# A minibinder on the surface of a Bifidobacterium DNA-cytosine methyltransferase

The surface we are going to look at belongs to a DNA-cytosine methyltransferase from Bifidobacterium. It is a patchwork of loops, helices and strands, with aromatic, polar and charged side chains lying close together.

Here is the target sequence: MGNMSLNRAARGDSSDEWYTTPATAAVELERHRDALRGRAVHCNADGPDSAFARWLSANAADLRLRRLTLTRWREGAGSLLDPDGCGDRWDWAGDGWEHARLRGDGSYRSRECMRVTAGCDIVVTNPPFSLLSDYVPRMLRAGADLLVIGTLSCAKYARILPYVLDGTLRFGYMCSRMRFRVGDGERVLGNARWLTTLPVRRAPLRPHGDPALLEPLDGRPGVLHVPRLDMLADVPGVYAVPLTFLDVWPLDGWRLRGVFADGPDRHHLGRACVHGRNLFARLCVQRL

And here is the starting design, a helical minibinder of 63 residues: GYSPKQVILEFASDEKIFDKLQKKLNKMSDKELKALAEVLEKLSEDYEENQEKIQKIIQKVIS

Modelled complex:
């Protein structure tokens, strides 16, 4: 049956969506075993078939997870086309999933699902990009740690950037070449990143660039433009670096100051320009 | 999961560009969105080297 809901068809649901592969989930989650041990976990955009649910349930006994709960939003629940529709909840029982229907639509922002989150220590999921600016601060205000998929770009959004600057959020271990299932195949998305509150311990970057080769930003003589990360100097000063600097962050002796992009607050410093040419977004960093 | 539209929106340089891009993408066909997302995905494999090309593509879409 070529059965598609009218809502799916009208929304162009024939598009090939990018789903997290089991390998992508496993590579990062393996690096966080110690941080996950004994924790109550909420996957608030997932059913049992998600890469996160599969890995977490398979490892739940070894990690001694206190709880593993999934909730899933049901598009159109309570609408005229689906008036009795509701979201779903699954609880891991050690040998299988115990399923229950939710009273509401299963949105991560619903009071029902926020109570589940508040009873957990950490959220682990791949939330849609369009929702990250709502999702991230909402989960943090609920007291949850995060280990979720986002992108390089989300680090500069007004509702996310403050947490990056104050050290609450950082990129995870897998910082390039994430694989996603798209239709019948796999693709790599080069700007996908894990976004996490969990500790990430990296080998220290040792910048070795020559600052004499760097040009200042137009109108900002105290800020040197670093076109590529391998040109970064280990010399006190202020630099405009690619967002991929966050792939080597945290880094002792450095401070994040903001982003050279238009935005609503003091950490959005306005677009960077060199020789009259506007640059793609740059992070403002200081070597102390 | 990420749709083609969401993949494209990740290349917006700031929230103002994001809003303009979203409005334009809402008017594009599914075929056009998939094609644009694939171009940007390929360029993102060498993100630092291809930033100028990516920026030019995004500016064309929102103009």
């Amino acid at each position: 049956m070529g059965n598609m809901s009218l809502n799916r068809a009208a929304r162009g649901d024939s598009s090939d969506e990018w789903y997290t592969t089991p390998a992508t989930a496993a590579v990062e989650l393996e690096r966080h075993r110690d941080a996950l041990r004994g924790r109550a976990v909420h996957c608030n955009a997932d059913g049992p078939d998600s890469a996160f649910a599969r890995w977490l349930s398979a490892n739940a006994a070894d990690l001694r997870l206190r709880r593993l709960t999934l909730t899933r939003w049901r598009e159109g629940a309570g609408s005229l086309l689906d008036p009795d529709g509701c979201g779903d909840r699954w609880d891991w029982a050690g040998d299988g999933w115990e399923h229950a229907r939710l009273r509401g639509d299963g949105s991560y922002r619903s009071r029902e699902c926020m109570r589940v989150t508040a009873g957990c220590d950490i959220v682990v999921t791949n939330p849609p990009f369009s929702l990250l600016s709502d999702y991230v601060p909402r989960m943090l205000r609920a007291g949850a740690d995060l280990l979720v998929i986002g992108t390089l770009s989300c680090a500069k959004y007004a509702r996310i950037l403050p947490y990056v600057l104050d050290g609450t959020l950082r990129f995870g271990y897998m910082c390039s070449r994430m694989r996603f299932r798209v239709g019948d195949g796999e693709r790599v998305l080069g700007n996908a990143r894990w976004l996490t509150t969990l500790p990430v311990r990296r080998a220290p970057l040792r910048p070795h660039g020559d600052p004499a080769l760097l040009e200042p930003l137009d109108g900002r003589p105290g800020v040197l433009h670093v076109p590529r990360l391998d040109m970064l100097a280990d010399v006190p000063g202020v630099y405009a670096v690619p967002l991929t600097f966050l792939d080597v962050w945290p880094l002792d002796g450095w401070r994040l100051r903001g982003v050279f992009a238009d935005g609503p607050d003091r950490h959005h410093l306005g677009r960077a320009c060199v020789h009259g040419r506007n640059l793609f977004a740059r992070l403002c960093v200081q070597r102390l | 999961g990420y749709s083609p539209k969401q993949v494209i929106l990740e290349f917006a340089s700031d929230e103002k560009i994001f809003d303009k891009l979203q409005k334009k993408l809402n008017k594009m066909s599914d075929k056009e969105l998939k094609a644009l997302a694939e171009v940007l995905e390929k360029l993102s494999e060498d993100y630092e080297e291809n930033q100028e090309k990516i920026q030019k593509i995004i500016q064309k879409v929102i103009s």

At each step, mutations were made in the running best and the variant was compared with it. Every structure and outcome here was predicted by a model, and none was measured in an experiment.

## The binder's helices and loops

The first step was F11->Y/E41->L, and the predicted call was reduced binding. Binder position 11, in helix 1, gained a hydroxyl, while position 41, in helix 3, traded an acid for a hydrophobic side chain. Neither this variant nor the start could be placed reliably on the target, so contacts could not explain the difference. The start remained the running best.

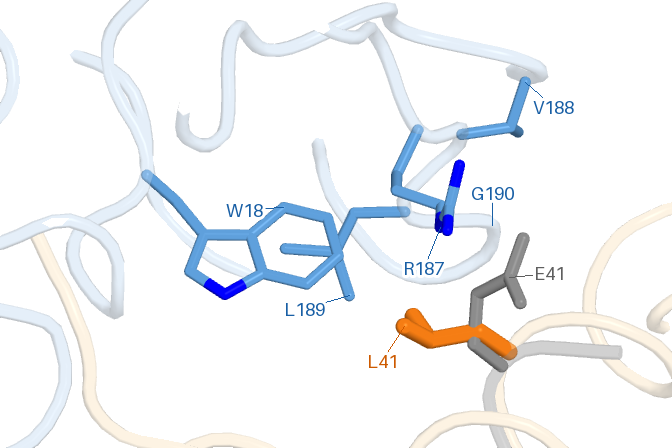
E41->L is shown with target W18, R187, V188 and L189, with the old side chain in gray, the new one in orange and the target's residues in blue. Throughout, dashed lines are the polar contacts of just the one model drawn; only those that persist from model to model count as bonds in the text.

For the next step, D14->F/E52->Q, our calculations indicated that complex formation was disfavored. The binder lost acids from a loop and from helix 4. Its position on the target was still uncertain, which left the cause open, and neither mutation was kept.

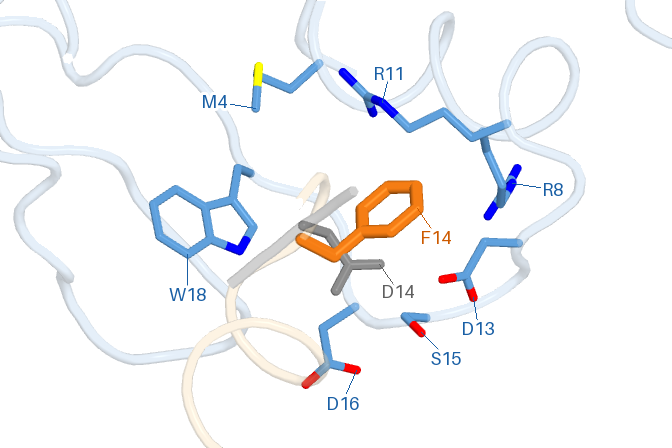
D14->F is shown with target M4, R8, R11 and W18, the old binder laid onto the new pose.

Y2->H/F18->M in the binder was expected to raise affinity greatly. The model now settled on a definite arrangement. Binder H2 formed a backbone-to-backbone hydrogen bond with target W18, hydrogen-bonded to N126, and nestled against both residues as well as P128 and F129. In helix 2, binder M18 lay against target Y157.

A compact polar ring plausibly suited that mixture of an amide and nonpolar rings, and flexible methionine often fits well against an aromatic face. This step could not divide the credit, and both mutations were carried forward.

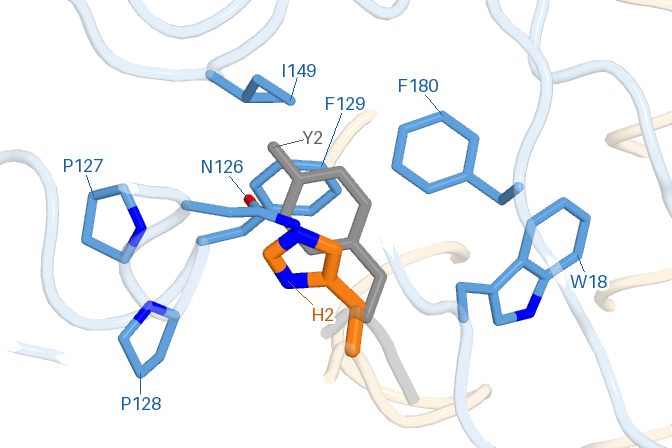
Y2->H is shown among target W18, N126, P128 and F129.

With E41->A/Q55->N, the binder was predicted to bind more avidly than the running best. Binder E41 had touched target W18 and formed a salt bridge with R187, whereas alanine kept only the W18 contact. Binder N55 stayed against target F280 but lacked the glutamine's hydrogen bonds to the backbone of N278 and F280.

Why might giving up contacts help? Perhaps the shorter side chains let helix 4 settle differently: binder Y47 now met target T244, Q51 bonded to the backbone of target P227, and E52 reached target L279 while losing its salt bridge to R277. Both mutations were kept.

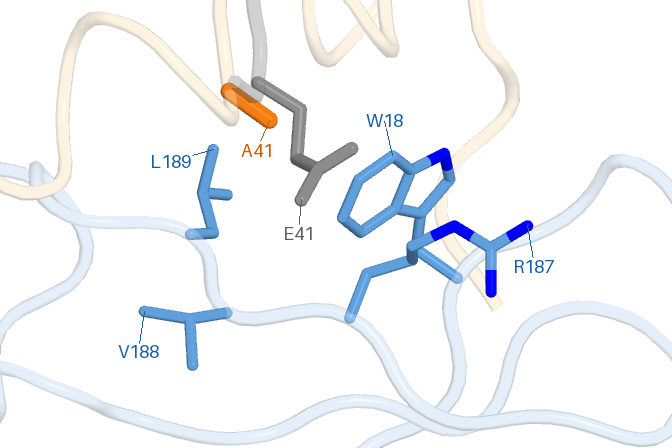
E41->A is shown beside target W18, R187, V188 and L189.

## Around the target's F129, Y157 and D16

We then looked at H2->Y/D14->S, and the prediction was weaker binding. Tyrosine preserved the hydrogen bonds to target W18 and N126 and also reached F180 and the backbone of P127. Binder D14 had formed a salt bridge with target R271 and a hydrogen bond to the backbone of D262, though near that residue's negative charge. Serine only grazed target K156 and Y157. Either mutation could have been responsible, and both were set aside.

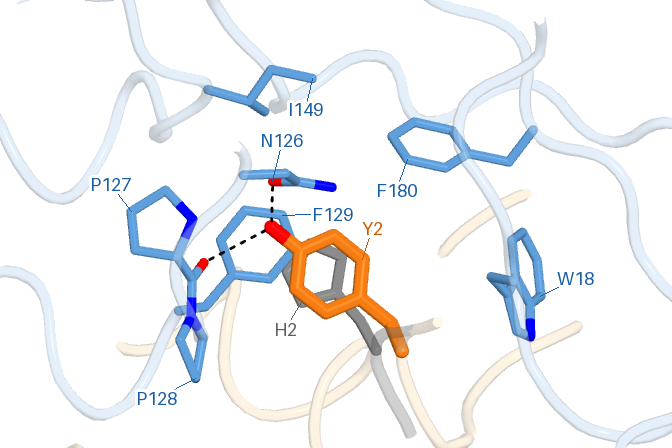
H2->Y is shown with target W18, N126, P127 and F180.

Our calculations indicated that E10->L/K34->R was roughly neutral toward complex formation. Leucine gave up binder E10's hydrogen bonds to target T151 and Y157, remained against F129 and T151, and added packing with L189 and N191. At binder position 34, arginine preserved the lysine's salt bridge to target D16. New packing may have offset the lost polar contacts, and the running best stayed as it was.

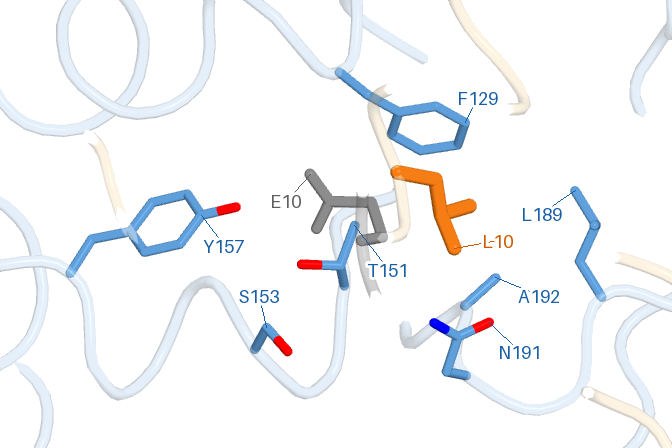
E10->L is shown among target F129, T151, L189 and N191.

E15->Y/A41->W was expected to lower affinity sharply. Binder E15 had only skimmed target D262 and P264, while tyrosine lay against Y157, G263 and P264 and bonded to the backbone of A158. Binder W41 touched target R187 as well as W18.

Elsewhere, binder K16 gained a salt bridge to target D262, but binder E45 lost its bridge to R177, and binder I17 and Y47 parted from target R271 and T244. The large rings may have pushed the helices out of position, though neither was tried alone. The pair was dropped.

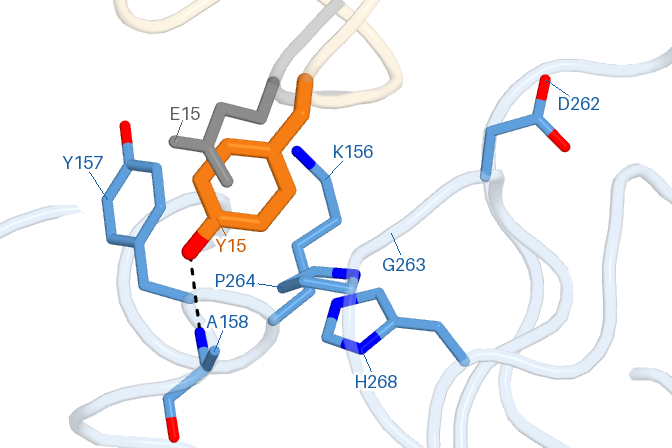
E15->Y is shown near target Y157, A158, G263 and P264.

With H2->Y alone, the binder was predicted to bind less avidly than the running best. Tyrosine again kept the hydrogen bonds to target W18 and N126 and extended to P127 and F180. Along helix 1, binder Q6 gained contacts, but V7 lost target L189 and E10 lost target T151.

This step isolated a preference for histidine, which stayed. A reasonable inference is that the larger ring made its extra contacts at a cost to the fit of the neighboring helix.

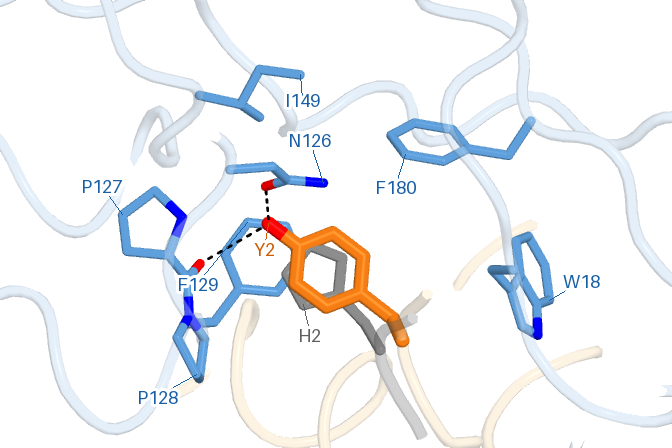
H2->Y is shown against target N126, P127, P128, F129 and F180.

Next came E15->M/K34->L, for which the predicted call was greatly reduced binding. Methionine found no stable partner where binder E15 had made light contact. Binder L34 could not replace the lysine's salt bridge to target D16, and merely brushed D16, W18 and V182. Binder D30 also came close to that target acid.

Losing a complementary charge seemed a likely cause, especially since arginine had been tolerated at position 34, but the mutation at 15 may have contributed. Neither was retained.

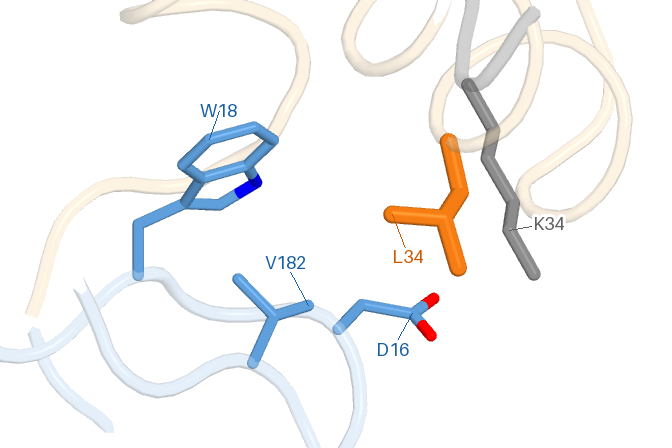
K34->L is shown beside target D16, W18 and V182.

For E10->S, our calculations indicated that complex formation was favored. Serine kept the contact with target F129 and the backbone hydrogen bond to N191, and added a further hydrogen bond to N191. The glutamate's bonds to target T151, S153 and Y157 disappeared, while binder Q6 gained target P128 and the backbone of F129 and S130.

Those Q6 contacts had also appeared in variants that did not improve, so they were hardly a full explanation. A small hydroxyl-bearing side chain may simply have suited the target's N191 amide better. S10 joined the running best.

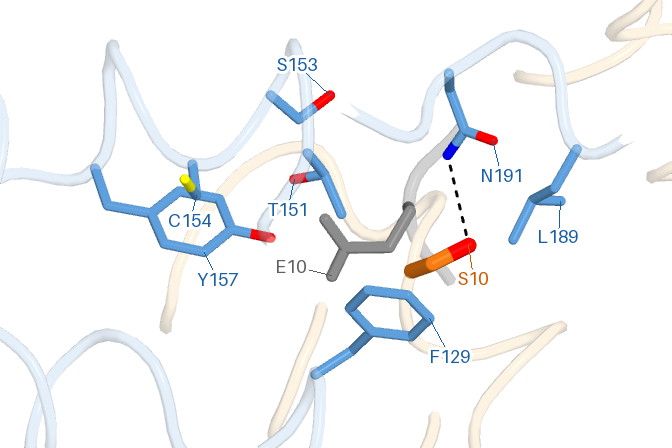
E10->S is shown among target F129, T151, Y157 and N191.

## The target's V188 to N191, F280 and the rim

S44->H/E45->D, both in helix 3, was expected to lower affinity. Binder S44 had hydrogen-bonded to the backbone of target G190, and histidine kept the contact without the bond. Binder position 45 exchanged packing against target V188 for a salt bridge to R177. In helix 4, Y47 lost target N191, and E48 lost target P242 and T244.

Glycine lets a partner approach closely, so a ring in place of serine may have held the binder away. The pair was not kept.

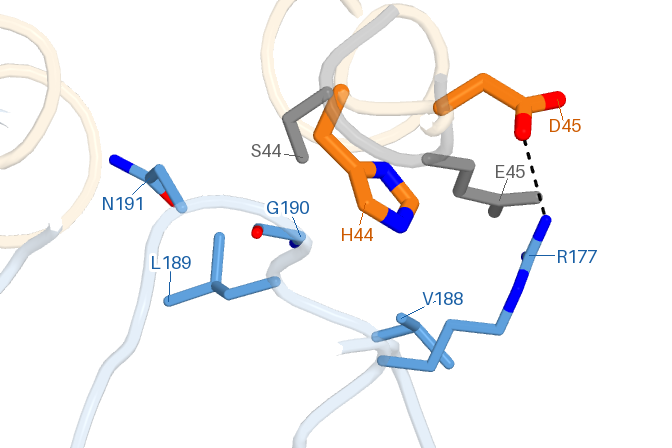
S44->H/E45->D is shown with target R177, V188, G190 and N191.

The binder with D30->S/N55->W was predicted to bind about as avidly as the running best. Neither side chain at binder position 30 had a lasting target contact. Tryptophan at 55 rested on target F280, as asparagine had, while binder Q51 lost its hydrogen bond to target R282. The added aromatic surface brought no evident net benefit, and the running best was unchanged.

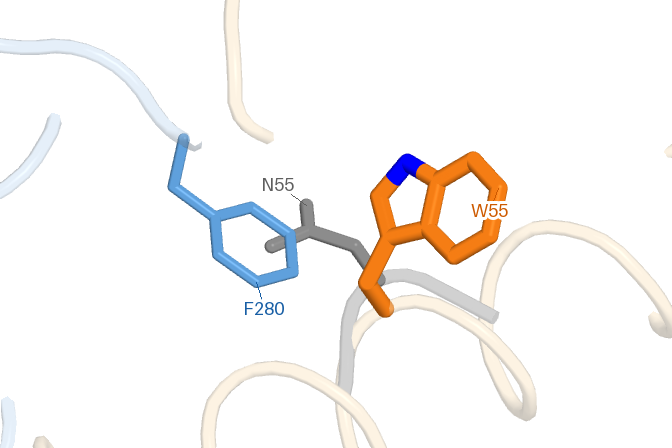
N55->W is shown next to target F280.

We turned to D30->E, and the prediction was essentially no effect on binding. Where aspartate had lacked a steady partner, the longer glutamate brought its charge near target D16. Any repulsion was apparently mild, perhaps because water screened it. Binder D30 stayed.

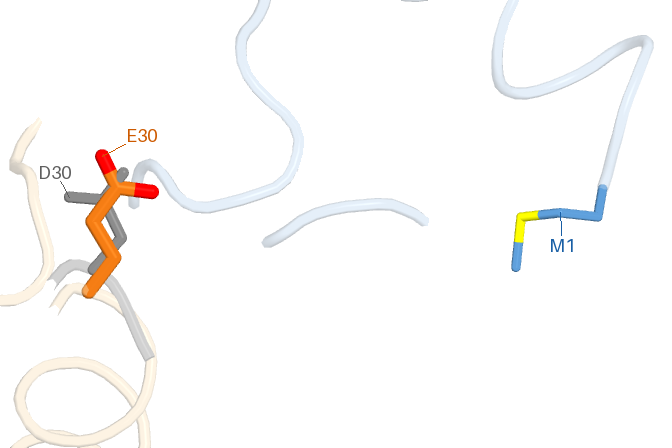
D30->E is shown with target M1.

Our calculations indicated that G1->N/S44->H strongly disfavored complex formation. Binder G1 had made only glancing contact, whereas asparagine hydrogen-bonded to target E17 and leaned on Y19. Binder H44 touched target G190 and N191 but again lacked serine's hydrogen bond, and binder Y47 and E48 lost the same partners as before.

That recurring pattern cast suspicion on histidine at 44. The larger penalty here may have involved position 1, although its new contacts did not show why. Both mutations were left behind.

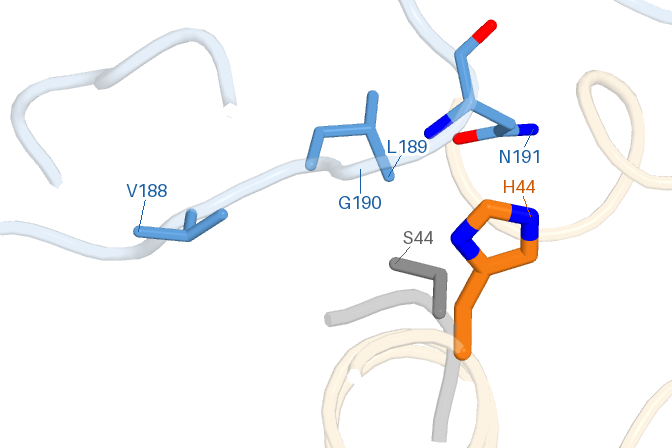
S44->H is shown along target V188, L189, G190 and N191.

Q22->K/E45->D was expected to leave affinity about intact. Binder position 22 made only faint contact with target S130 in either form, and binder D45 again exchanged target V188 for a salt bridge to R177. Since that exchange was tolerated here, S44->H became the likelier cause of the loss with S44->H/E45->D. The running best did not change.

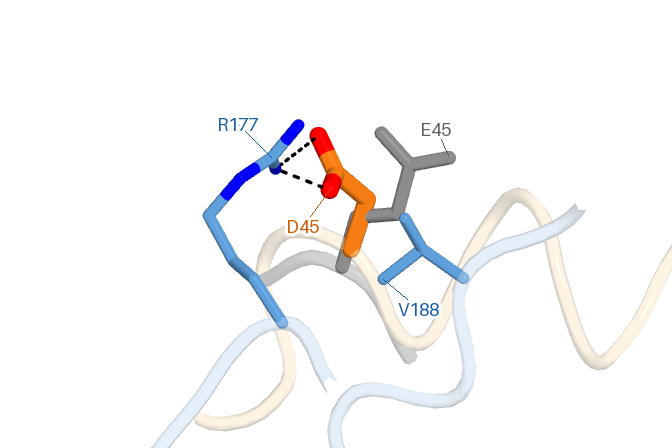
E45->D is shown with target R177 and V188.

## The interface as a whole

The best design of the series carried Y2->H/E10->S/F18->M/E41->A/Q55->N. It was predicted to bind far better than the start, and its interface was modelled with confidence.

Its sequence was: GHSPKQVILSFASDEKIMDKLQKKLNKMSDKELKALAEVLAKLSEDYEENQEKINKIIQKVIS

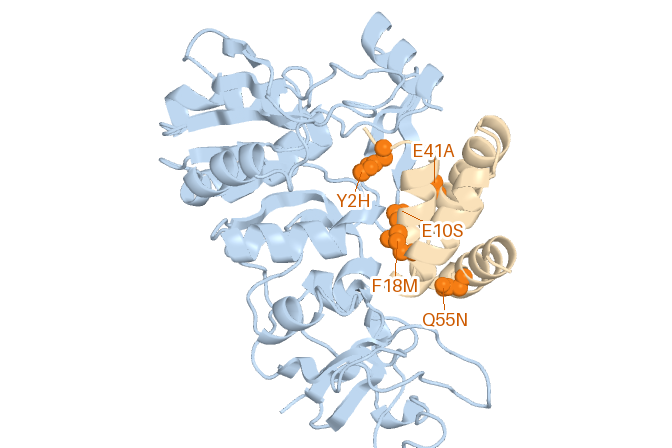
The whole final complex is shown with the target in pale blue, the binder in pale orange and the side chains that differ from the start as orange spheres.

So what did this target want from a binder? The clearest lessons came from single mutations. The predictions favored histidine over tyrosine at binder position 2, beside target W18, N126, P128 and F129. They also favored a small, polar serine over glutamate at position 10, beside target N191.

Paired mutations gave more tentative support to flexible methionine at binder position 18 against target Y157, a positive charge at 34 opposite target D16, small alanine at 41 against target W18, and serine at 44 bonded to the backbone of target G190. In the final model, binder E15 also hydrogen-bonded to target S133 and the backbone of A158 and R159, while helix 4 spanned target L152, P242, T244, F280 and R282. Binder positions 22, 30, 45 and 55 appeared more forgiving.

The predictions went against variants with bulky side chains at binder position 41 or 44, or with hydrophobic replacements for the charges at 15 and 34. Overall, they favored compact side chains where the binder approached closely, with well-placed hydrogen bonds and a complementary charge for target D16.